# Side-chain requirements of a nanobody against archaeal ribosomal protein eS6

The target is the archaeal small ribosomal subunit protein eS6: MVSFKLVIGSKDGKCVQKEVQEPEAKTLLGKKIGDMISGDHLGFAGYEFQITGGSDYCGFPMRKDIEGFSRKKILAVEAIGLRKKAKGVRTRKTICGNTIHPKISQVNLKITKEGKEPIVAPPKTEEKK

The starting binder is a nanobody (VHH): QVQLQESGGGLVQAGGSLRLSCAVSGSIRIALLMDWYRQAPGKQRELVASLFENDWTYYADSVKGRFTITRDNAKNTVYLQMNSLKPEDTAVYYCHAEYENEENPRDTDDYWGQGTQVTVSS

Predicted complex (target, then binder):
Amino acid sequence: MVSFKLVIGSKDGKCVQKEVQEPEAKTLLGKKIGDMISGDHLGFAGYEFQITGGSDYCGFPMRKDIEGFSRKKILAVEAIGLRKKAKGVRTRKTICGNTIHPKISQVNLKITKEGKEPIVAPPKTEEKK
Amino acid sequence: QVQLQESGGGLVQAGGSLRLSCAVSGSIRIALLMDWYRQAPGKQRELVASLFENDWTYYADSVKGRFTITRDNAKNTVYLQMNSLKPEDTAVYYCHAEYENEENPRDTDDYWGQGTQVTVSS
Repeated sequence: MVSFKLVIGSKDGKCVQKEVQEPEAKTLLGKKIGDMISGDHLGFAGYEFQITGGSDYCGFPMRKDIEGFSRKKILAVEAIGLRKKAKGVRTRKTICGNTIHPKISQVNLKITKEGKEPIVAPPKTEEKK
Repeated sequence: QVQLQESGGGLVQAGGSLRLSCAVSGSIRIALLMDWYRQAPGKQRELVASLFENDWTYYADSVKGRFTITRDNAKNTVYLQMNSLKPEDTAVYYCHAEYENEENPRDTDDYWGQGTQVTVSS
């Protein structure tokens, strides 16, 4: 059974998480980082989103520039937190490709068009009438 | 120790069909992922079709509706049925497999075949 955790970024910088399962989750299969998708099949009527990233079932991040479905190891330089002691350490990082497949666990989205109902619930305030 | 051997390539006229085979030896395990890639002269290798262990399939837009990837687990073989072939399908076709590493499941091992030539004449 295919399911994804959607991490949706709003314009104000807040994130909303929602899990989708079959059949809605199937609409994401085969989409790539950068693709625009309609929220209508995901339960977000009127919304449009752009896929910005994701991770597979082991937590390895998707990369836009990597085609295919396989995990790959890439060379990366990580900044270690002390500015006056920069260490240029090259490490191999495991990443996965740019396309959503059944073993992806998380899909990151940003809102590109607002729909009819809010998906980030406004904070409840105890306003006195 | 896992080895992939492609076969079934050849010369075919446009509109014709071929079936490629990828025989897997050296393991009885089911791969996480079996792919077909192709590379035309002077171009980068491109993904054509994929088959996941749960039988979900993916096809590049250029081949959707014409190509079908299937598997025969008893023969440990993956097939690519190619119909309605066009001259632009001319390439060396490569089989690719990805397995979970047996010692470290967070790692994977990738294997490639040597390739089989497909030539589609107009």

Residues are numbered sequentially along each chain, not by an antibody convention. The site is made of loops. Target Phe69 lies against binder Leu33 of CDR1, framework Leu47 and much of CDR2, which also reaches target Leu29, Gly30 and His101 to Lys103. CDR3 meets target Tyr57, Cys58, Phe60, Ser70 and Arg71. Every structure and effect on binding described here is a computed estimate, presumably reasonable but never measured.

## The Tyr57 and Phe69 contacts

The first mutant carries E100M in CDR3, replacing a glutamate that hydrogen-bonds to target Tyr57. It ranks far worse than the starting design, and no reliable binding mode emerges. Methionine is a weak hydrogen-bond acceptor, so the loss of this polar link is the likely cause.

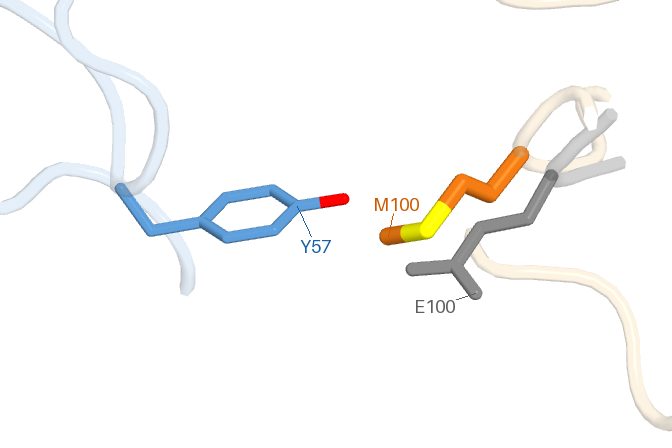
Binder substitution E100M beside target Tyr57, with the old side chain gray, the new one orange and target residues blue. In every panel, a dashed line is a polar contact in that particular model; the description keeps to bonds found in a majority of the models.

L33A shortens the CDR1 leucine that rests on target Phe69 and Ser70. The mutant is a much poorer predicted binder, and its placement is uncertain. A methyl group probably leaves too much space unfilled beside the phenyl ring.

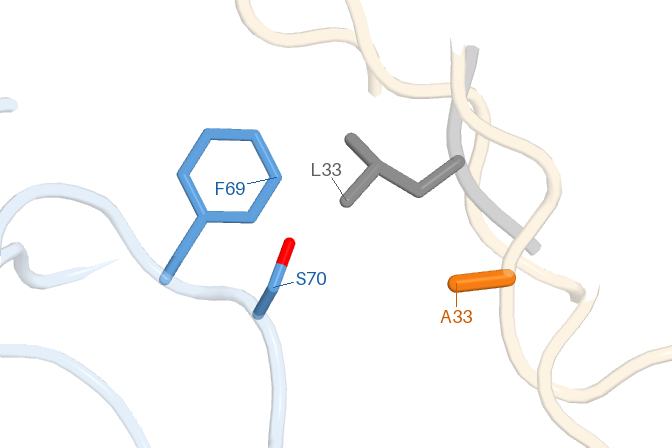
L33A beside target Phe69 and Ser70.

W56D and R106I are made together. Binder Trp56 spans target Leu29, Gly30, Phe69, His101 and Pro102, while binder Arg106 lies on Phe60 and hydrogen-bonds to the Cys58 backbone and, through its own backbone, to Arg71. The pair underperforms badly in silico, with no dependable pose. Losing either the broad indole surface or the arginine's reach could be responsible.

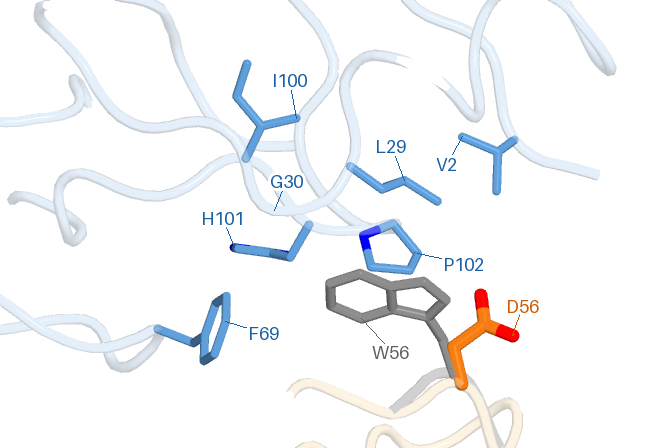
W56D, laid onto the earlier design's pose, with target Leu29, Gly30, Phe69, His101 and Pro102.

The next mutant combines F52L, at a CDR2 ring contacting target Phe69, His101 and Pro102, with D107K, at a CDR3 aspartate that grazes target Arg71 and Lys73. It ranks far worse and cannot be placed with confidence. Lysine may be repelled by those basic residues, though the two substitutions are not separated here.

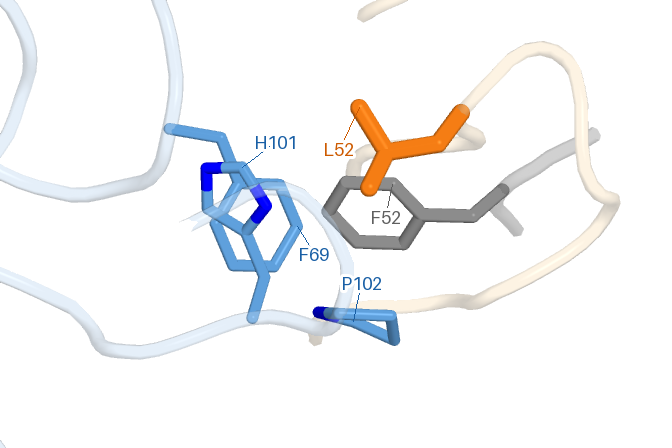
F52L beside target Phe69, His101 and Pro102.

N104D alters a CDR3 residue with no lasting target contact, and D107Y again replaces the aspartate near target Arg71 and Lys73. Together they are expected to hurt greatly, and the pose is unresolved. Asp107 may matter for charge or loop shape, but its faint contacts do not explain so large a loss.

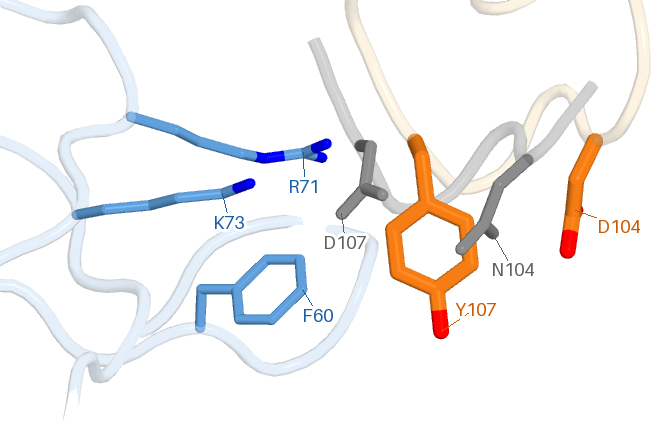
D107Y and N104D with target Phe60, Arg71 and Lys73.

L33N exchanges the leucine on target Phe69 and Ser70 for an amide of similar size. This mutant is a poorer predicted binder, again without a trustworthy pose. Size alone seems insufficient, presumably because burying a polar group against the ring is costly.

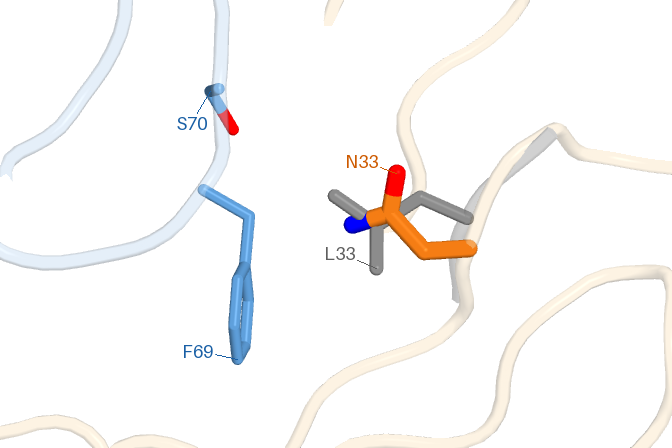
L33N beside target Phe69 and Ser70.

## The Arg71 edge and the CDR2 face

E98H replaces a CDR3 glutamate that touches target Ser70 and hydrogen-bonds to the Arg71 backbone. It outperforms the starting design in silico and becomes the running best. His98 itself only brushes those residues, but binder Leu32 now meets target Lys103, Glu100 rests on Tyr57, and the Pro105 backbone hydrogen-bonds to Arg71. The benefit may therefore be indirect, arising from a resettling of the loops.

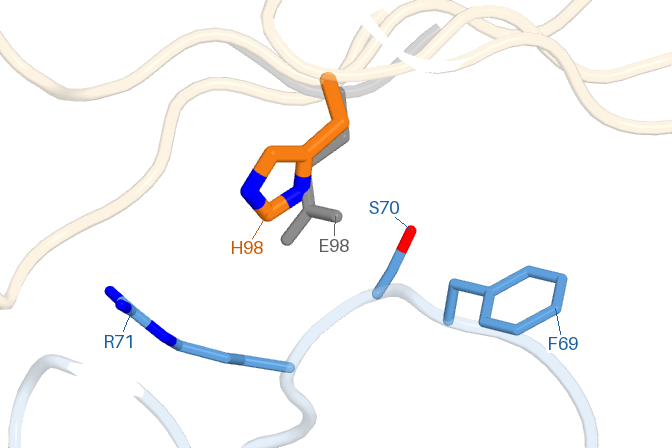
E98H with target Phe69, Ser70 and Arg71.

On this background, F52R replaces the ring against target Phe69, His101 and Pro102, and E53L replaces a glutamate now only skimming target Lys103. The mutant ranks far worse and has no well-defined pose. Charge on a largely nonpolar patch and the loss of an acid near the lysine are both plausible causes.

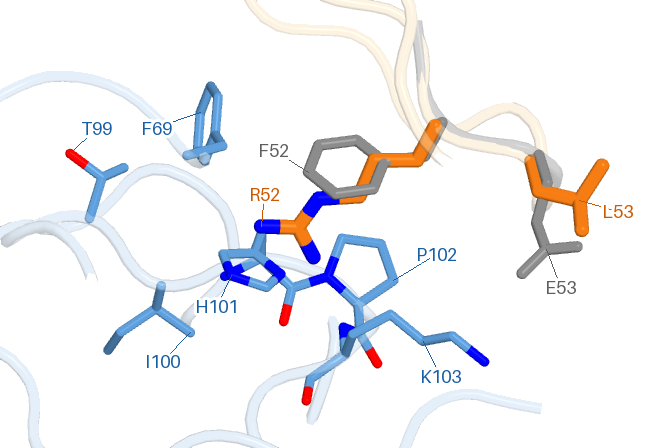
F52R and E53L, laid onto the earlier design's pose, with target Phe69, His101, Pro102 and Lys103.

Y58W enlarges a CDR2 ring that touches target Gly30, Phe69 and Thr99, while D109Y changes a CDR3 residue with no persistent contact. The result is a better predicted binder, so the running best now carries both substitutions alongside E98H. Trp58 keeps only Phe69 and Tyr109 stays off the target, but binder Leu33 and His98 gain packing on Ser70 and Arg71, respectively. The indole may cover Phe69 better, although neither substitution can be credited alone.

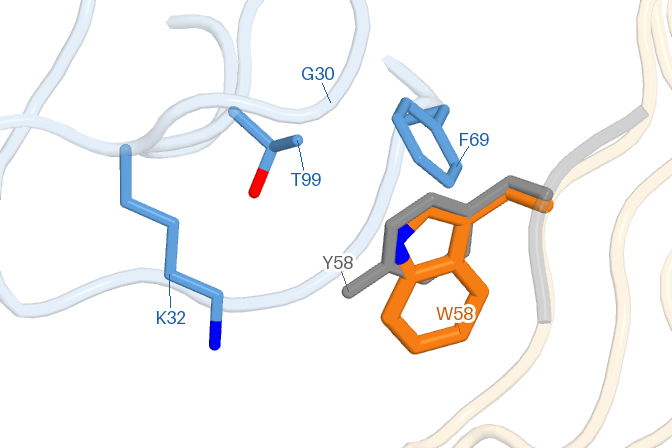
Y58W with target Gly30, Lys32, Phe69 and Thr99.

## The Pro102–Lys103 rim and the Phe69 core

I30L changes a CDR1 residue that does not engage the target, and E53D shortens the glutamate that, in the running best, forms a salt bridge with target Lys103. The mutant ranks about the same and is not kept. Leu30 remains unengaged and Asp53 scarcely reaches the lysine, which binder Phe52 now contacts, perhaps in compensation.

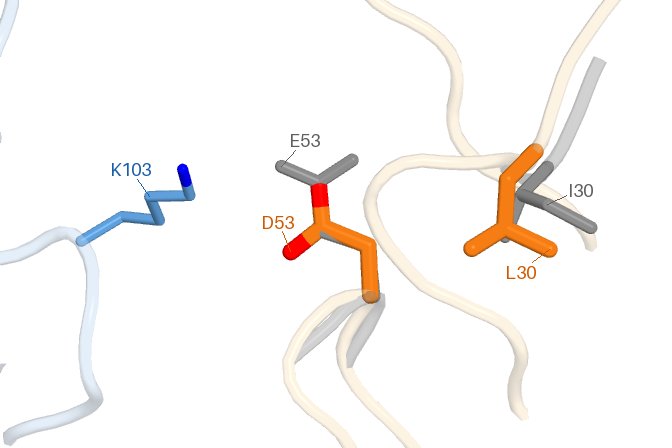
E53D and I30L with target Lys103.

F52D puts an acid in place of the ring on target Phe69, His101 and Pro102, and N54G removes a side chain resting on Pro102. The combination is expected to hurt severely. Asp52 retains just a trace of contact with Pro102, and Gly54 has no stable partner. Binder Trp58 gains target Gly68 and Thr99, but Leu47 loses Phe69, Trp56 loses Gly30 and His98 loses Ser70. This suggests that the whole face shifts, plausibly because its nonpolar center is disrupted.

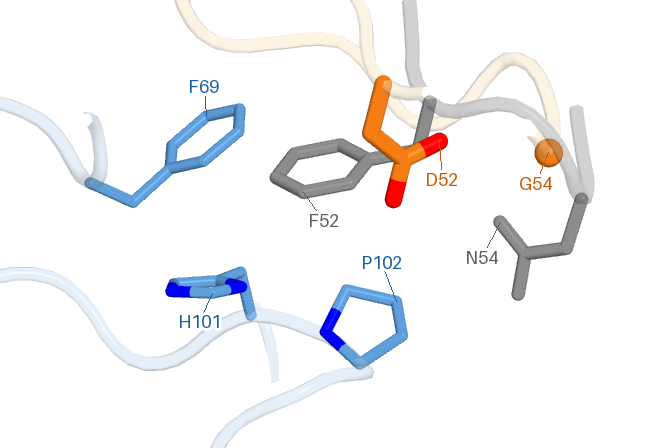
F52D and N54G with target Phe69, His101 and Pro102.

L33F enlarges the leucine on target Phe69 and Ser70, and T108I alters a CDR3 threonine in marginal contact with target Arg71. This pair underperforms the running best in silico. Phe33 keeps the leucine's partners, and Ile108 settles on Arg71 while binder His98 loses it. A new contact need not mean a better prediction.

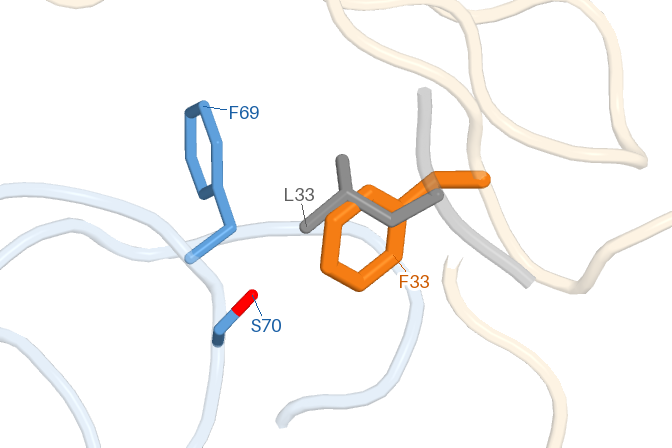
L33F beside target Phe69 and Ser70.

E53D is next made alone, shortening the salt-bridge partner of target Lys103. Its rank is essentially unchanged. Asp53 again falls short and binder Phe52 again meets the lysine, so the full salt bridge appears dispensable and the earlier I30L roughly neutral.

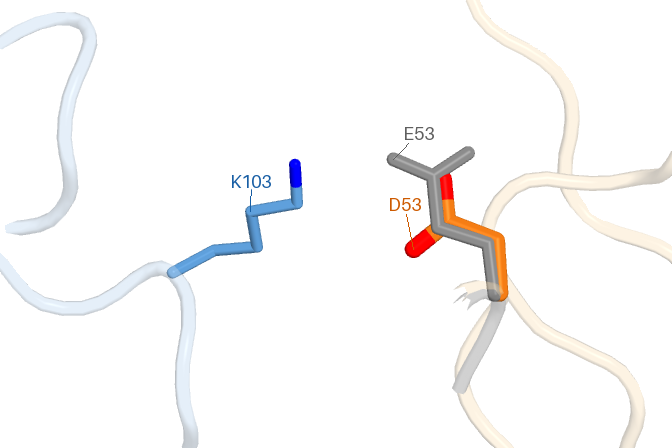
E53D beside target Lys103.

N54D adds charge to the CDR2 residue lying on target Pro102. It is expected neither to help nor to hurt. Asp54 preserves the contact, probably because it has nearly the same shape and a rim position can leave its charge in solvent.

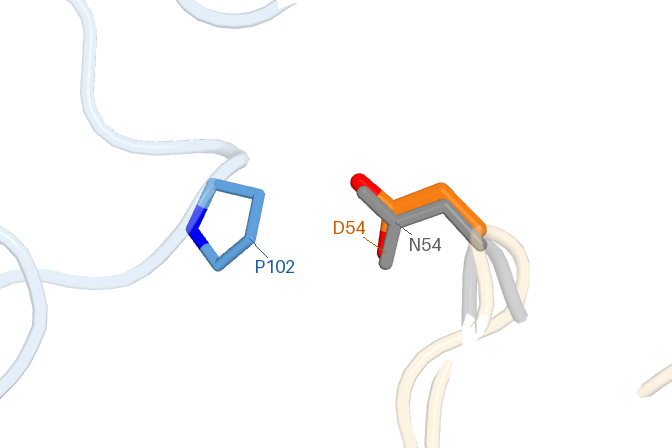
N54D beside target Pro102.

L33F, at the leucine against target Phe69 and Ser70, is now made by itself. It performs on a par with the running best in silico. Phe33 holds both contacts, although binder His98 again leaves Arg71. A larger hydrophobic group thus seems tolerated, which points to T108I, at least alongside Phe33, as the source of the earlier decline.

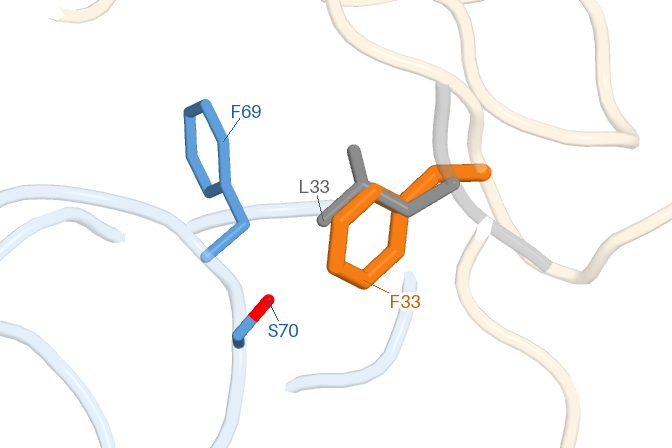
L33F alone with target Phe69 and Ser70.

L33R brings charge to the same contact with target Phe69 and Ser70, while N54V replaces the asparagine on Pro102. The mutant is a far poorer predicted binder. Val54 still touches Pro102, but Arg33 keeps only Phe69, binder His98 loses Ser70 and Arg71, and the Glu53 salt bridge disappears. Arginine is the likelier culprit, given the result with Asn33, though it is not tested alone.

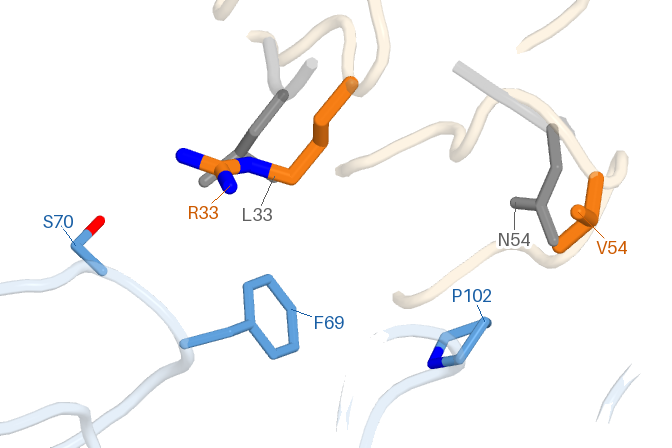
L33R and N54V with target Phe69, Ser70 and Pro102.

F52Y adds a hydroxyl to the ring on target Phe69, His101 and Pro102, and N54M lengthens the residue on Pro102. The ranking hardly moves. Tyr52 keeps the ring's contacts and extends to Lys103, whereas Met54 leaves the target. Binder Glu53 packs against Lys103 as Leu32 releases it, and His98 hydrogen-bonds to the Arg71 backbone. Gains and losses may simply cancel.

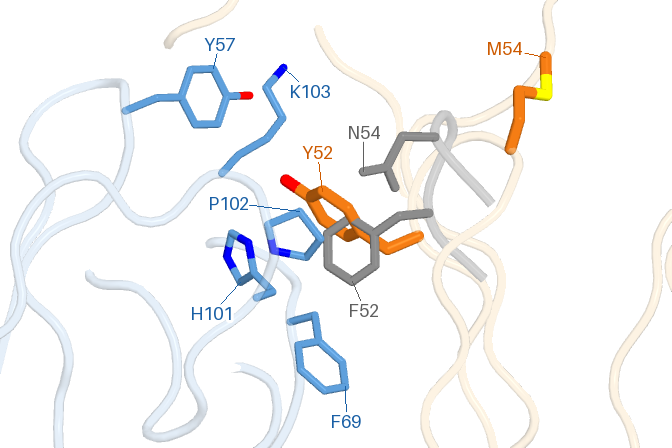
F52Y and N54M with target Tyr57, Phe69, His101, Pro102 and Lys103.

L33I reshapes the side chain on target Phe69 and Ser70, and F52L replaces the ring on Phe69, His101 and Pro102. This mutant is a comparable predicted binder, and the running best stands. Ile33 keeps both partners, while Leu52 gives up only Pro102. Binder His98 gains a hydrogen bond to the Arg71 backbone, but Leu32 loses Lys103 and Pro105 loses Cys58. Position 52 apparently need not be aromatic, which casts suspicion on D107K in the earlier pairing, although the backgrounds differ.

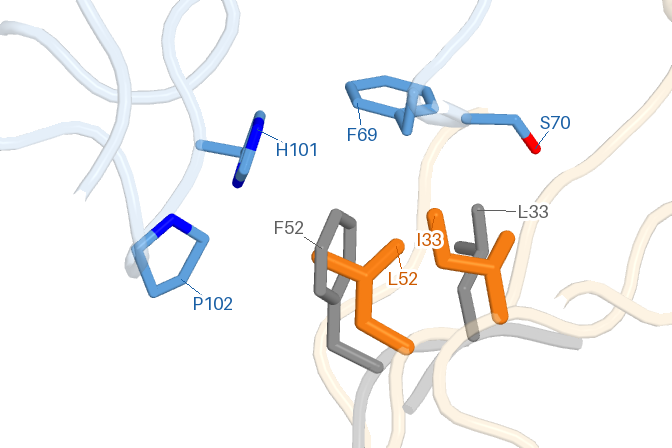
F52L and L33I with target Phe69, Ser70, His101 and Pro102.

## The interface as a whole

The best design overall carries E98H, Y58W and D109Y. It ranks far better than the starting design, and its predicted interface is of moderate confidence.

Its sequence is: QVQLQESGGGLVQAGGSLRLSCAVSGSIRIALLMDWYRQAPGKQRELVASLFENDWTWYADSVKGRFTITRDNAKNTVYLQMNSLKPEDTAVYYCHAHYENEENPRDTYDYWGQGTQVTVSS

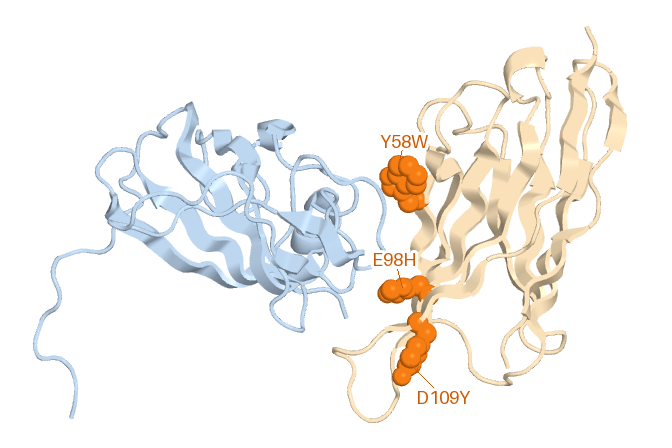
The whole final complex, with the target pale blue, the binder pale orange and side chains that differ from the start as orange spheres.

The predictions favor a largely nonpolar enclosure of target Phe69, built from binder Leu33, Leu47, Ser50, Phe52, Trp56 and Trp58. Position 33 needs hydrophobic bulk, with leucine, isoleucine and phenylalanine all tolerated, whereas small, polar or charged residues fare poorly. Position 52 accepts phenylalanine, tyrosine or leucine in suitable backgrounds, and both mutants with a charge there rank far worse.

In CDR3, the predictions favor Glu100 as a hydrogen-bond partner for target Tyr57, and histidine over glutamate at position 98, beside Ser70 and Arg71. Trp58 and Tyr109 are supported only as a pair. Trp56, Arg106 and Asp107 are best retained, though the evidence comes from double mutants, and isoleucine at 108 is best avoided. The rim facing target Pro102 and Lys103 is more permissive, accepting either acid at binder position 53 and asparagine, aspartate or, alongside Tyr52, methionine at 54.